The target is an Imm53 family immunity protein from Pseudonocardiaceae.

Target sequence: MSGGELNPLQFLQGWYRDQCNEDWEHEFGIRMETLDNPGWHVVVDVVDTDLEGKKFERRWSEADESRWIWAAADGESYDLTCDPLSLEKGLEWFREFAEGAAYSPPMQREK

Starting antibody Fv, with heavy (HC) and light (LC) chains each numbered sequentially: VH: QITLKESGPTLVKPTQTLTLTCTVSGFSIADYMMHWIRQPPGKALEWLGVIWLVSTKLYNAAFMSRLTITKDNSKNQVVLTMNNMDPVDTATYYCARDNDDLDYLDYWGQGTLVTVSS VL: DIQMTQSPSSLSASVGDRVTITCKASQDVMYYVAWYQQKPGKAPKLLIYDASNRYTGVPDRFSGSGYGTDFTFTISSLQPEDIATYFCQQSFRGFLTFGQGTKLEIK

The two are predicted to dock like this:
Amino acid sequence: MSGGELNPLQFLQGWYRDQCNEDWEHEFGIRMETLDNPGWHVVVDVVDTDLEGKKFERRWSEADESRWIWAAADGESYDLTCDPLSLEKGLEWFREFAEGAAYSPPMQREK
Amino acid sequence: QITLKESGPTLVKPTQTLTLTCTVSGFSIADYMMHWIRQPPGKALEWLGVIWLVSTKLYNAAFMSRLTITKDNSKNQVVLTMNNMDPVDTATYYCARDNDDLDYLDYWGQGTLVTVSS
Amino acid sequence: DIQMTQSPSSLSASVGDRVTITCKASQDVMYYVAWYQQKPGKAPKLLIYDASNRYTGVPDRFSGSGYGTDFTFTISSLQPEDIATYFCQQSFRGFLTFGQGTKLEIK
């Protein structure tokens, strides 16, 4: 049901609803907040989901001094930090993670 | 062979602006994130901020209103500018290299003590 | 702000002793923790990165462990040259925080 038909926010909404089972949503969830530096910080809990245990090392991108993304996943949460205008792209990285695409750090190392 | 050296004034009066330059040899700052850290005498290390490869800057929120980090890749130099200095800002200031974007600091300069007093 | 709380603040031990220093993060930082050694009047030196990996050239007596919020640094057999202050540092989300340090002395 994934593919490129949904935008990243629609994907996140659908993914969240799919986790809700009268139990998970009472303890886990998604948190979004802004940063003083400025930017976004997003945490997606993946415990007791099909993404539990799925990890990757630091992934980051710097297109220019105003467009940056940092992300990591430790098997319990997906953690994203980005500049004010890169939230949508940051959520696209969550879609890639959730849909089973292999994360490759070459984006960080190819600069 | 890898060296980082902080230079600039060692005595600054309250309200003045501090400018420190980190001059690097043995690697290119175009390829590594560079950090500034300070240490008040006898106290803990305080992270000030980082400048990334294409000049993205992340700062410690406590200092961000008066702190600027810039760099010049052609001179292999990273510059710290800190406005409105106060006696509590007296510290040894260090520049340090990030180890290949992993946010741990494998090479440090020897540090420069900056004293802020009248 | 992610805080790193280091224990103890100072400690005194004999040559050959096993020394343990701990750090607690105020929130989950995964394995993004480093440990540094700082001798008086000198810049810190990196010993351990990613919680448990010894940096190049660091003697085997230094080790680290931990994940999430609780981290431990160990010197398995204290040597005279290990007199220093030790700092932990987290780097989760690209922002760095240091512990307040542990001053290690020889009895």

All structures and binding effects here are computed predictions, not experimental measurements.

Round 1 tries HC Thr56Val on the starting design, the first reference. This CDR-H2 threonine hydrogen-bonds to target Glu62 and the Asp64 backbone, and rests against Glu62, Glu65 and Trp68. Computed binding goes down sharply, and the model cannot place the antibody reliably. Valine has nearly the same shape but no hydroxyl, so the side chain's hydrogen bonding probably matters.

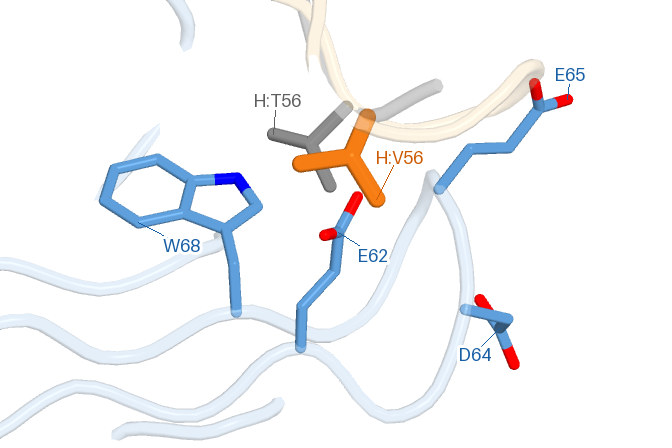
HC Thr56Val, overlaid on the reference pose, with the old side chain in gray, the new one in orange and target Glu62, Asp64, Glu65 and Trp68 in blue. In every panel, a dashed line is a polar contact in that particular model; some don't hold up in repeat predictions, and the text doesn't count them.

Round 2, HC Thr56Asn, puts an amide in place of the hydroxyl that engages target Glu62 and Asp64. The result is a large predicted loss, again without a dependable pose. Polarity alone seems insufficient, perhaps because asparagine holds its polar atoms at a different distance and angle.

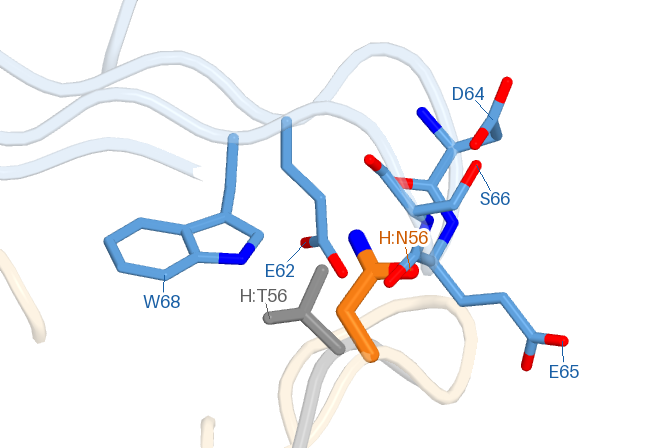
HC Thr56Asn, overlaid on the reference pose, beside target Glu62, Asp64, Glu65 and Trp68.

Round 3 tests HC Trp52Pro, at a CDR-H2 tryptophan that lies against target Trp60, Glu62 and Trp68. By the model, this variant is far less likely to bind, and its placement is uncertain. Proline removes a broad aromatic surface and may also distort the backbone.

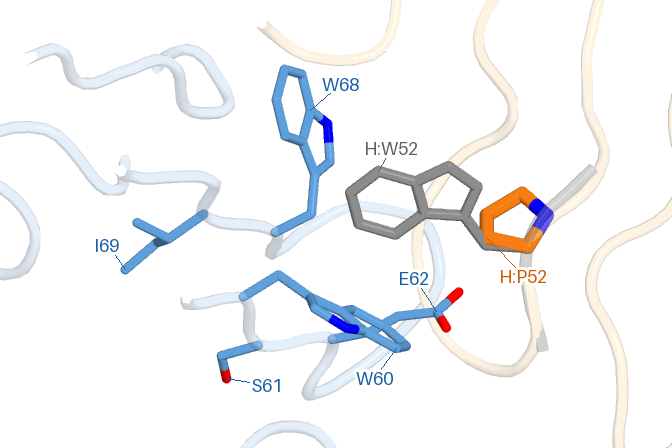
HC Trp52Pro, overlaid on the reference pose, near target Trp60, Glu62 and Trp68.

In round 4, HC Trp52Thr exchanges the same ring, next to target Trp60 and Trp68, for a small polar side chain. Computed binding falls steeply, and no trustworthy complex emerges. Threonine lacks proline's backbone constraint, so lost packing is the likelier common cause.

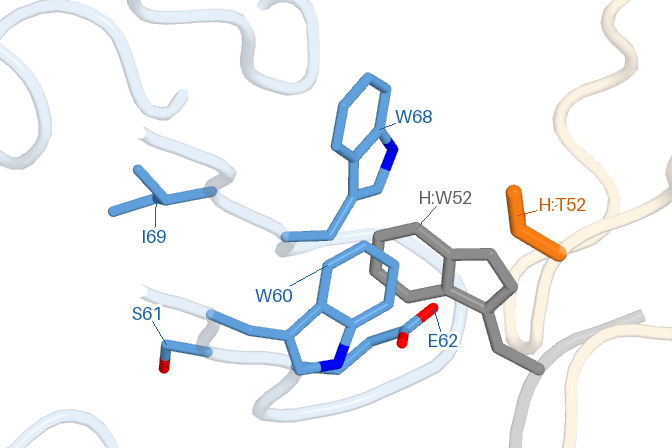
HC Trp52Thr with target Trp60, Glu62 and Trp68.

Round 5 makes LC Gly94Pro in CDR-L3, where glycine only grazes target Trp70. It brings a large predicted gain and becomes the reference. Proline settles against target Trp70 and Thr81, and the pose shifts. HC Trp52 now reaches target Trp70, while LC Tyr32, Phe92 and Arg93 stop packing against it. LC Tyr32 and Tyr67 gain hydrogen bonds to target Glu57 and Lys55, respectively. The proline ring probably fills a gap while stiffening the loop.

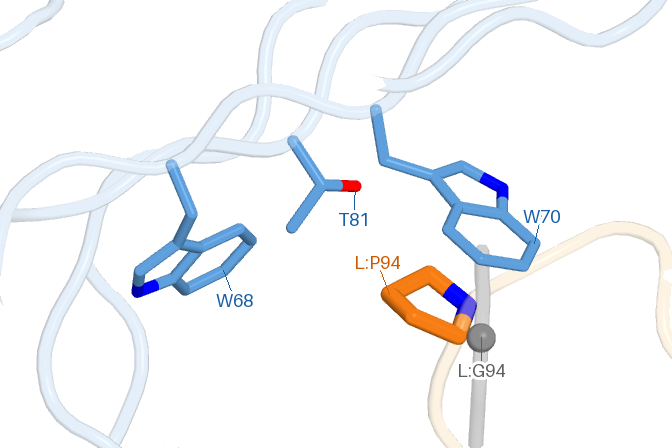
LC Gly94Pro with target Trp68, Trp70 and Thr81.

Round 6 combines HC Asp100Gly + LC Tyr31Phe. In this reference the CDR-H3 aspartate has no lasting target contact, and the CDR-L1 tyrosine hydrogen-bonds to target Glu57. Computed binding drops heavily. The glycine only skims target Trp60 and the phenylalanine target Pro106, while LC Tyr32 also loses its bond to target Glu57. The missing hydroxyl, a looser CDR-H3 or both could be responsible.

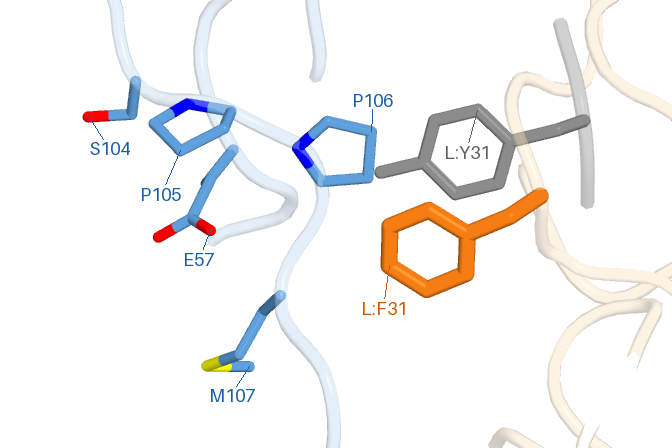
LC Tyr31Phe with target Glu57, Pro105 and Pro106.

Round 7 tries HC Thr56Arg, where the threonine bonds to target Glu62 and the backbones of Asp64 and now Glu65. The predicted loss is large, and the model finds no convincing arrangement. Although arginine complements these acidic residues in charge, it is probably too long to reproduce threonine's close fit.

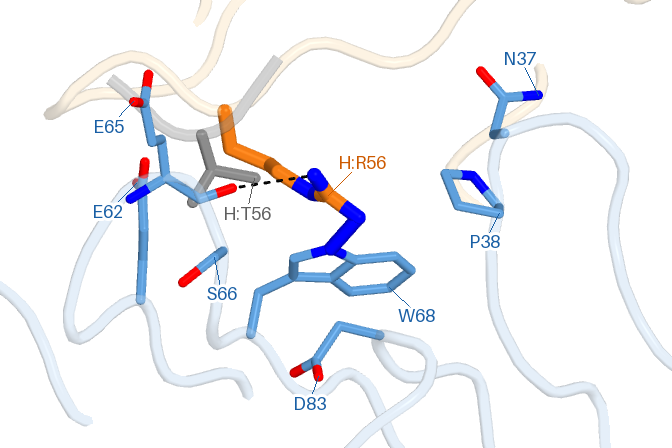
HC Thr56Arg with target Glu62, Glu65, Ser66 and Trp68.

Round 8 introduces LC Tyr32His in CDR-L1. The tyrosine hydrogen-bonds to target Glu57 and the Arg58 backbone, and lies along Arg58. The variant is less likely to bind, by the model. Histidine touches target Glu57 and bonds to its backbone, but leaves Arg58, which also loses a hydrogen bond from LC Ser91. The shorter side chain apparently cannot span both target residues.

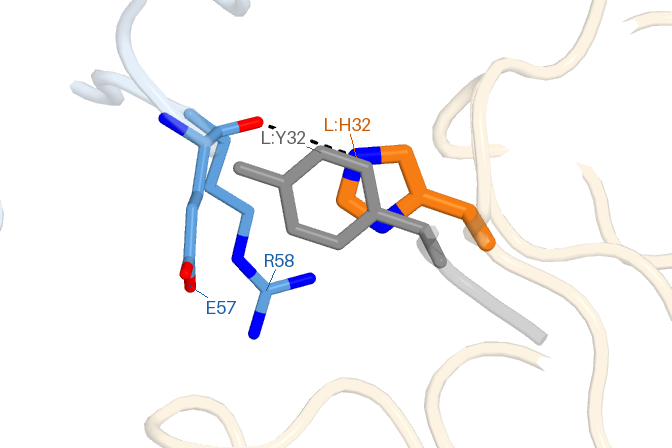
LC Tyr32His with target Glu57 and Arg58.

Round 9, LC Tyr49His, alters a framework residue that lightly brushes target Gln108, Arg109 and Glu110. Computed binding is essentially unchanged, and the reference stays. Histidine makes no consistent contact, and a few contacts come and go elsewhere, suggesting that this peripheral position contributes little.

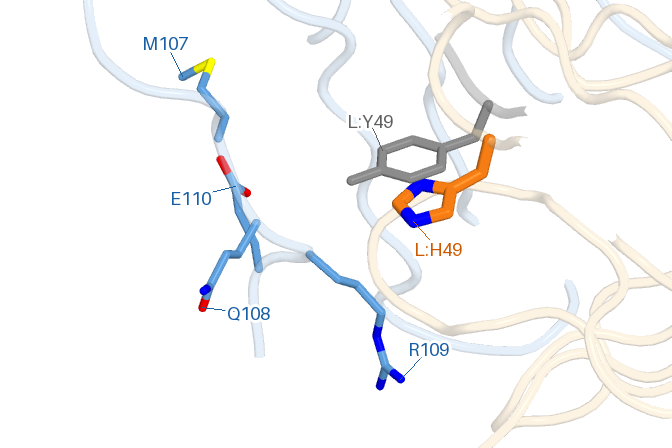
LC Tyr49His with target Gln108, Arg109 and Glu110.

Round 10 tests HC Val54Leu in CDR-H2. Valine touches target Glu62 and Asp64, and its backbone bonds to Glu62. Computed binding goes up, and the replacement is carried forward. Leucine has the same partners, so the contacts do not explain the gain, though its extra reach may give a snugger fit.

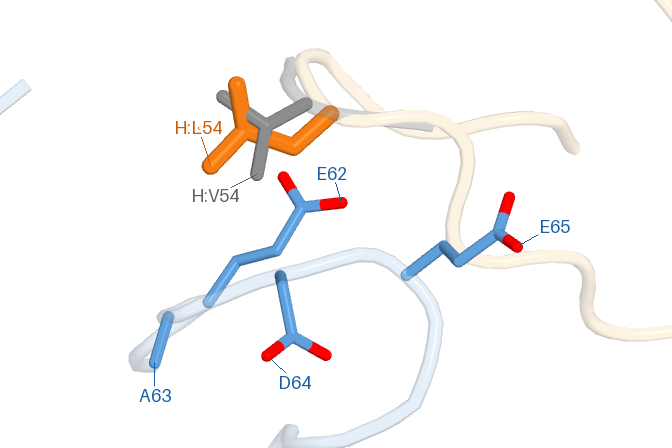
HC Val54Leu with target Glu62, Ala63 and Asp64.

Round 11 pairs HC Thr56Tyr + LC Arg93Gly. The threonine bonds to target Glu62 and the Asp64 backbone, while the CDR-L3 arginine hydrogen-bonds to target His41 and forms a salt bridge with Asp79. A large predicted loss follows. Tyrosine keeps the backbone bond to target Glu62 and adds a bond to Trp68, but loses threonine's side-chain bonds. HC Lys57 also loses its salt bridge to target Glu65, and the glycine reaches neither of arginine's partners. Polar links break at both sites, so neither replacement can be singled out.

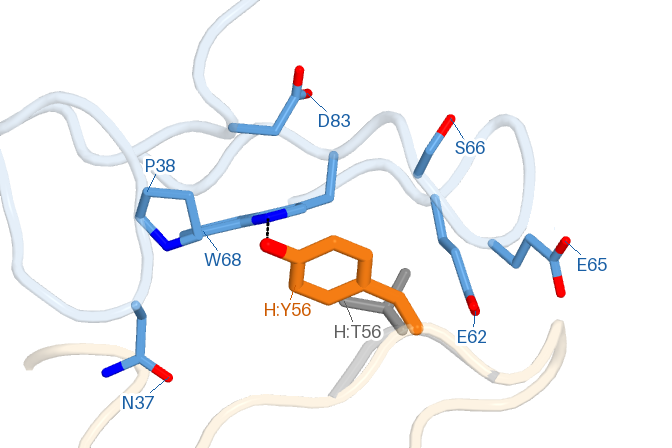
HC Thr56Tyr with target Glu62, Glu65, Ser66 and Trp68.

In round 12, HC Asp103His replaces a CDR-H3 aspartate that lies against target Arg58 and forms a salt bridge with it. By the model, the variant is more likely to bind, and it takes over as the reference. Histidine stays against target Arg58, adds packing with Trp60 and Trp70, and hydrogen-bonds to Trp60. A polar ring seems to suit this aromatic patch well enough to outweigh the lost charge pair.

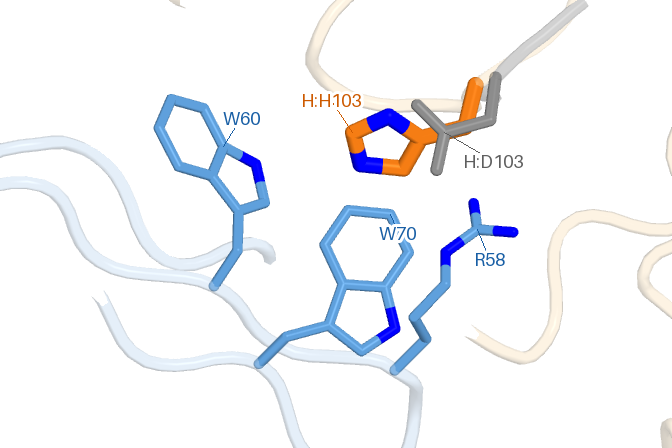
HC Asp103His with target Arg58, Trp60 and Trp70.

Round 13 makes HC Asp101His + HC Tyr104Ala, both in CDR-H3. The aspartate has only a glancing contact with target Arg58, and the tyrosine has no stable one with the target. The pair gives a predicted gain and joins the reference. Neither new residue holds a target contact, but HC Asp100 gains a salt bridge to target Arg58 and a hydrogen bond to Trp60. Meanwhile, HC Leu102 loses its backbone bond to target Arg58, and HC His103 leaves target Trp70. The benefit probably comes indirectly from a rearranged loop, and belongs to the pair as a whole.

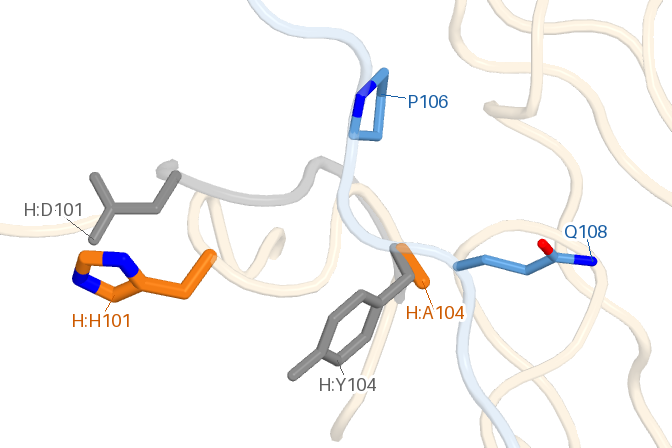
HC Asp101His + HC Tyr104Ala with target Pro106 and Gln108.

Round 14 tries HC Trp52Val, where the tryptophan now spans target Trp60, Glu62, Trp68 and Trp70. Computed binding goes down. Valine keeps target Trp60 and Glu62 but misses Trp68 and Trp70, and LC Pro94 slips away from target Thr81. A small hydrophobic residue appears to cover too little of this patch.

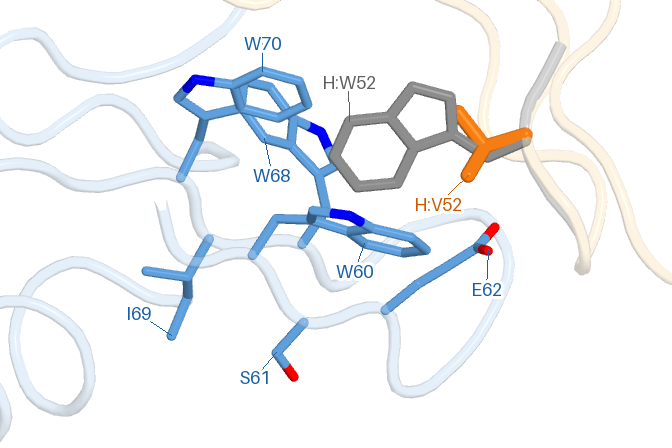
HC Trp52Val with target Trp60, Glu62, Trp68 and Trp70.

Round 15, LC Met30Asp, changes a CDR-L1 methionine resting on target Lys55 and Asp74. There is no clear predicted gain or loss, so methionine stays. Aspartate touches only target Asp74. LC Tyr67 gains a bond to that residue's backbone, while LC Tyr32 loses one to target Glu57, and these shifts may roughly cancel.

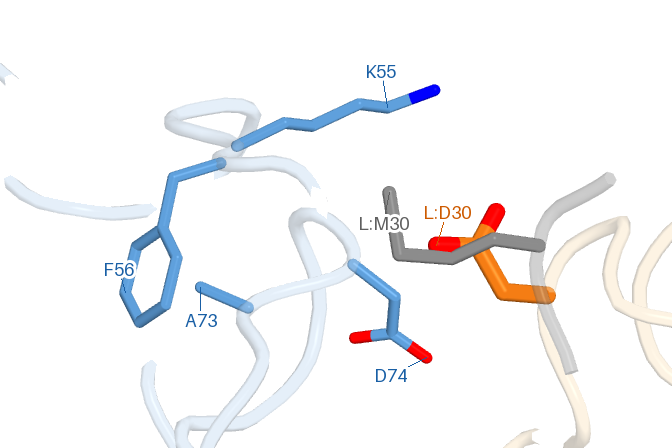
LC Met30Asp with target Lys55, Ala73 and Asp74.

Round 16 combines HC Trp52Gly + HC Leu54Lys. The tryptophan covers target Trp60, Glu62, Trp68 and Trp70, and the leucine lies against target Glu62 and Asp64. The model makes this variant much less likely to bind. Glycine scarcely reaches target Glu62, and lysine keeps Glu62 but loses Asp64. Nearby, HC Leu53 leaves target Trp60, and HC Ser55 loses its backbone bond to target Glu62. Removing the ring plausibly unsettles CDR-H2, though this round cannot separate the two replacements.

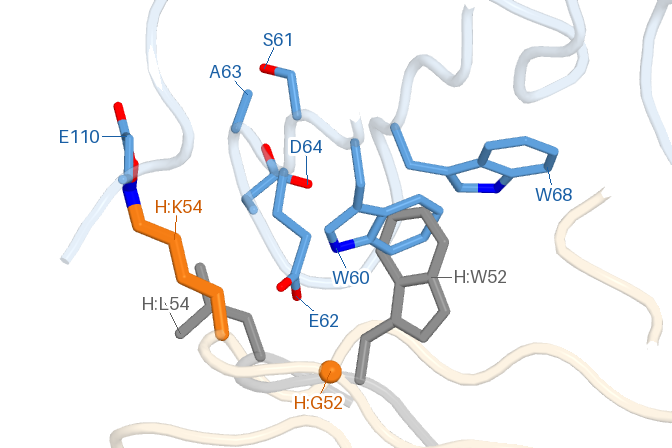
HC Trp52Gly + HC Leu54Lys with target Trp60, Glu62, Asp64 and Trp68.

Round 17 tests HC Leu54Lys + LC Tyr31Lys. The leucine touches target Glu62 and Asp64, and the tyrosine both touches and hydrogen-bonds to target Glu57. Computed binding holds about level, and the reference is retained. HC Lys54 keeps leucine's contacts and LC Lys31 forms a salt bridge with target Glu57, although LC Met30 leaves target Lys55. Both lysines seem to be adequate substitutes, which points toward the glycine as the main cost in round 16, unless opposing effects cancel here.

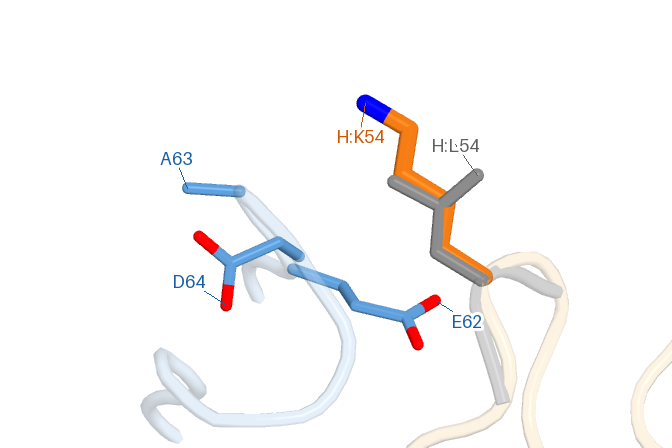
HC Leu54Lys with target Glu62, Ala63 and Asp64.

Round 18 makes HC Tyr59Val, at a CDR-H2 residue whose backbone hydrogen-bonds to target Asn37. The variant is about as likely to bind, by the model, and is not adopted. Valine keeps the bond, as might be expected for a contact that does not use the side chain.

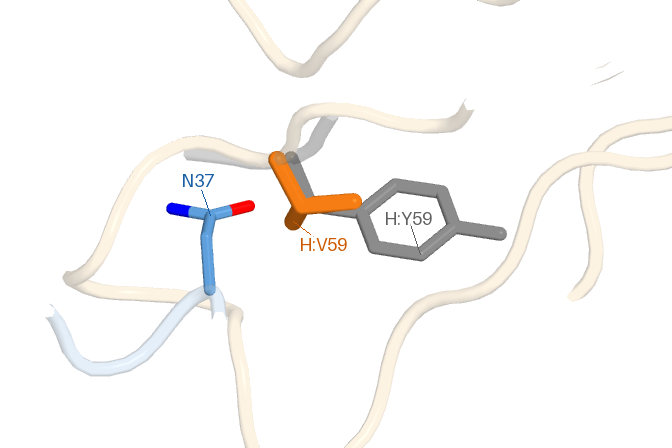
HC Tyr59Val with target Asn37.

The best design overall is the reference from round 13, carrying HC Val54Leu + HC Asp101His + HC Asp103His + HC Tyr104Ala + LC Gly94Pro. It shows a large predicted gain over the start, and its interface is modelled with confidence.

Final sequence: VH: QITLKESGPTLVKPTQTLTLTCTVSGFSIADYMMHWIRQPPGKALEWLGVIWLLSTKLYNAAFMSRLTITKDNSKNQVVLTMNNMDPVDTATYYCARDNDHLHALDYWGQGTLVTVSS VL: DIQMTQSPSSLSASVGDRVTITCKASQDVMYYVAWYQQKPGKAPKLLIYDASNRYTGVPDRFSGSGYGTDFTFTISSLQPEDIATYFCQQSFRPFLTFGQGTKLEIK

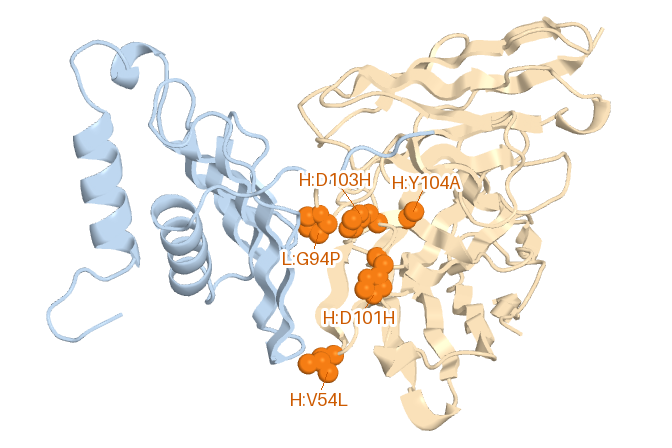
The whole final complex, with the target in pale blue, the antibody in pale orange and the side chains that differ from the start as orange spheres.

The predictions favor a binder that covers the target's strand tryptophans, Trp60, Trp68 and Trp70, and satisfies the polar groups around them. In CDR-H2, that means a large aromatic ring at HC position 52 and threonine at HC position 56, whose hydroxyl meets target Glu62 and the Asp64 and Glu65 backbones. The backbone of HC residues 53 to 56 also holds target Glu62, and leucine is preferred to valine at HC position 54. In CDR-L3, the model favors LC Pro94 against target Trp70 and Thr81. LC Arg93, which pairs with target His41 and Asp79, looks worth keeping, although it is never changed alone.

Around target Glu57 and Arg58, the predictions favor the reach of LC Tyr32 and, less certainly, a hydrogen-bond donor or positive charge at LC position 31. In CDR-H3, they prefer histidine to aspartate at HC position 103, together with HC His101 and Ala104, a combination in which HC Asp100 engages target Arg58 and Trp60.

Computed binding tolerates the replacements tried at LC positions 30 and 49 and HC position 59. The changes to avoid, by the model, are shrinking HC Trp52 or LC Tyr32, leaving glycine at LC position 94, and exchanging HC Thr56 for a residue that offers only a similar shape, general polarity or a complementary charge.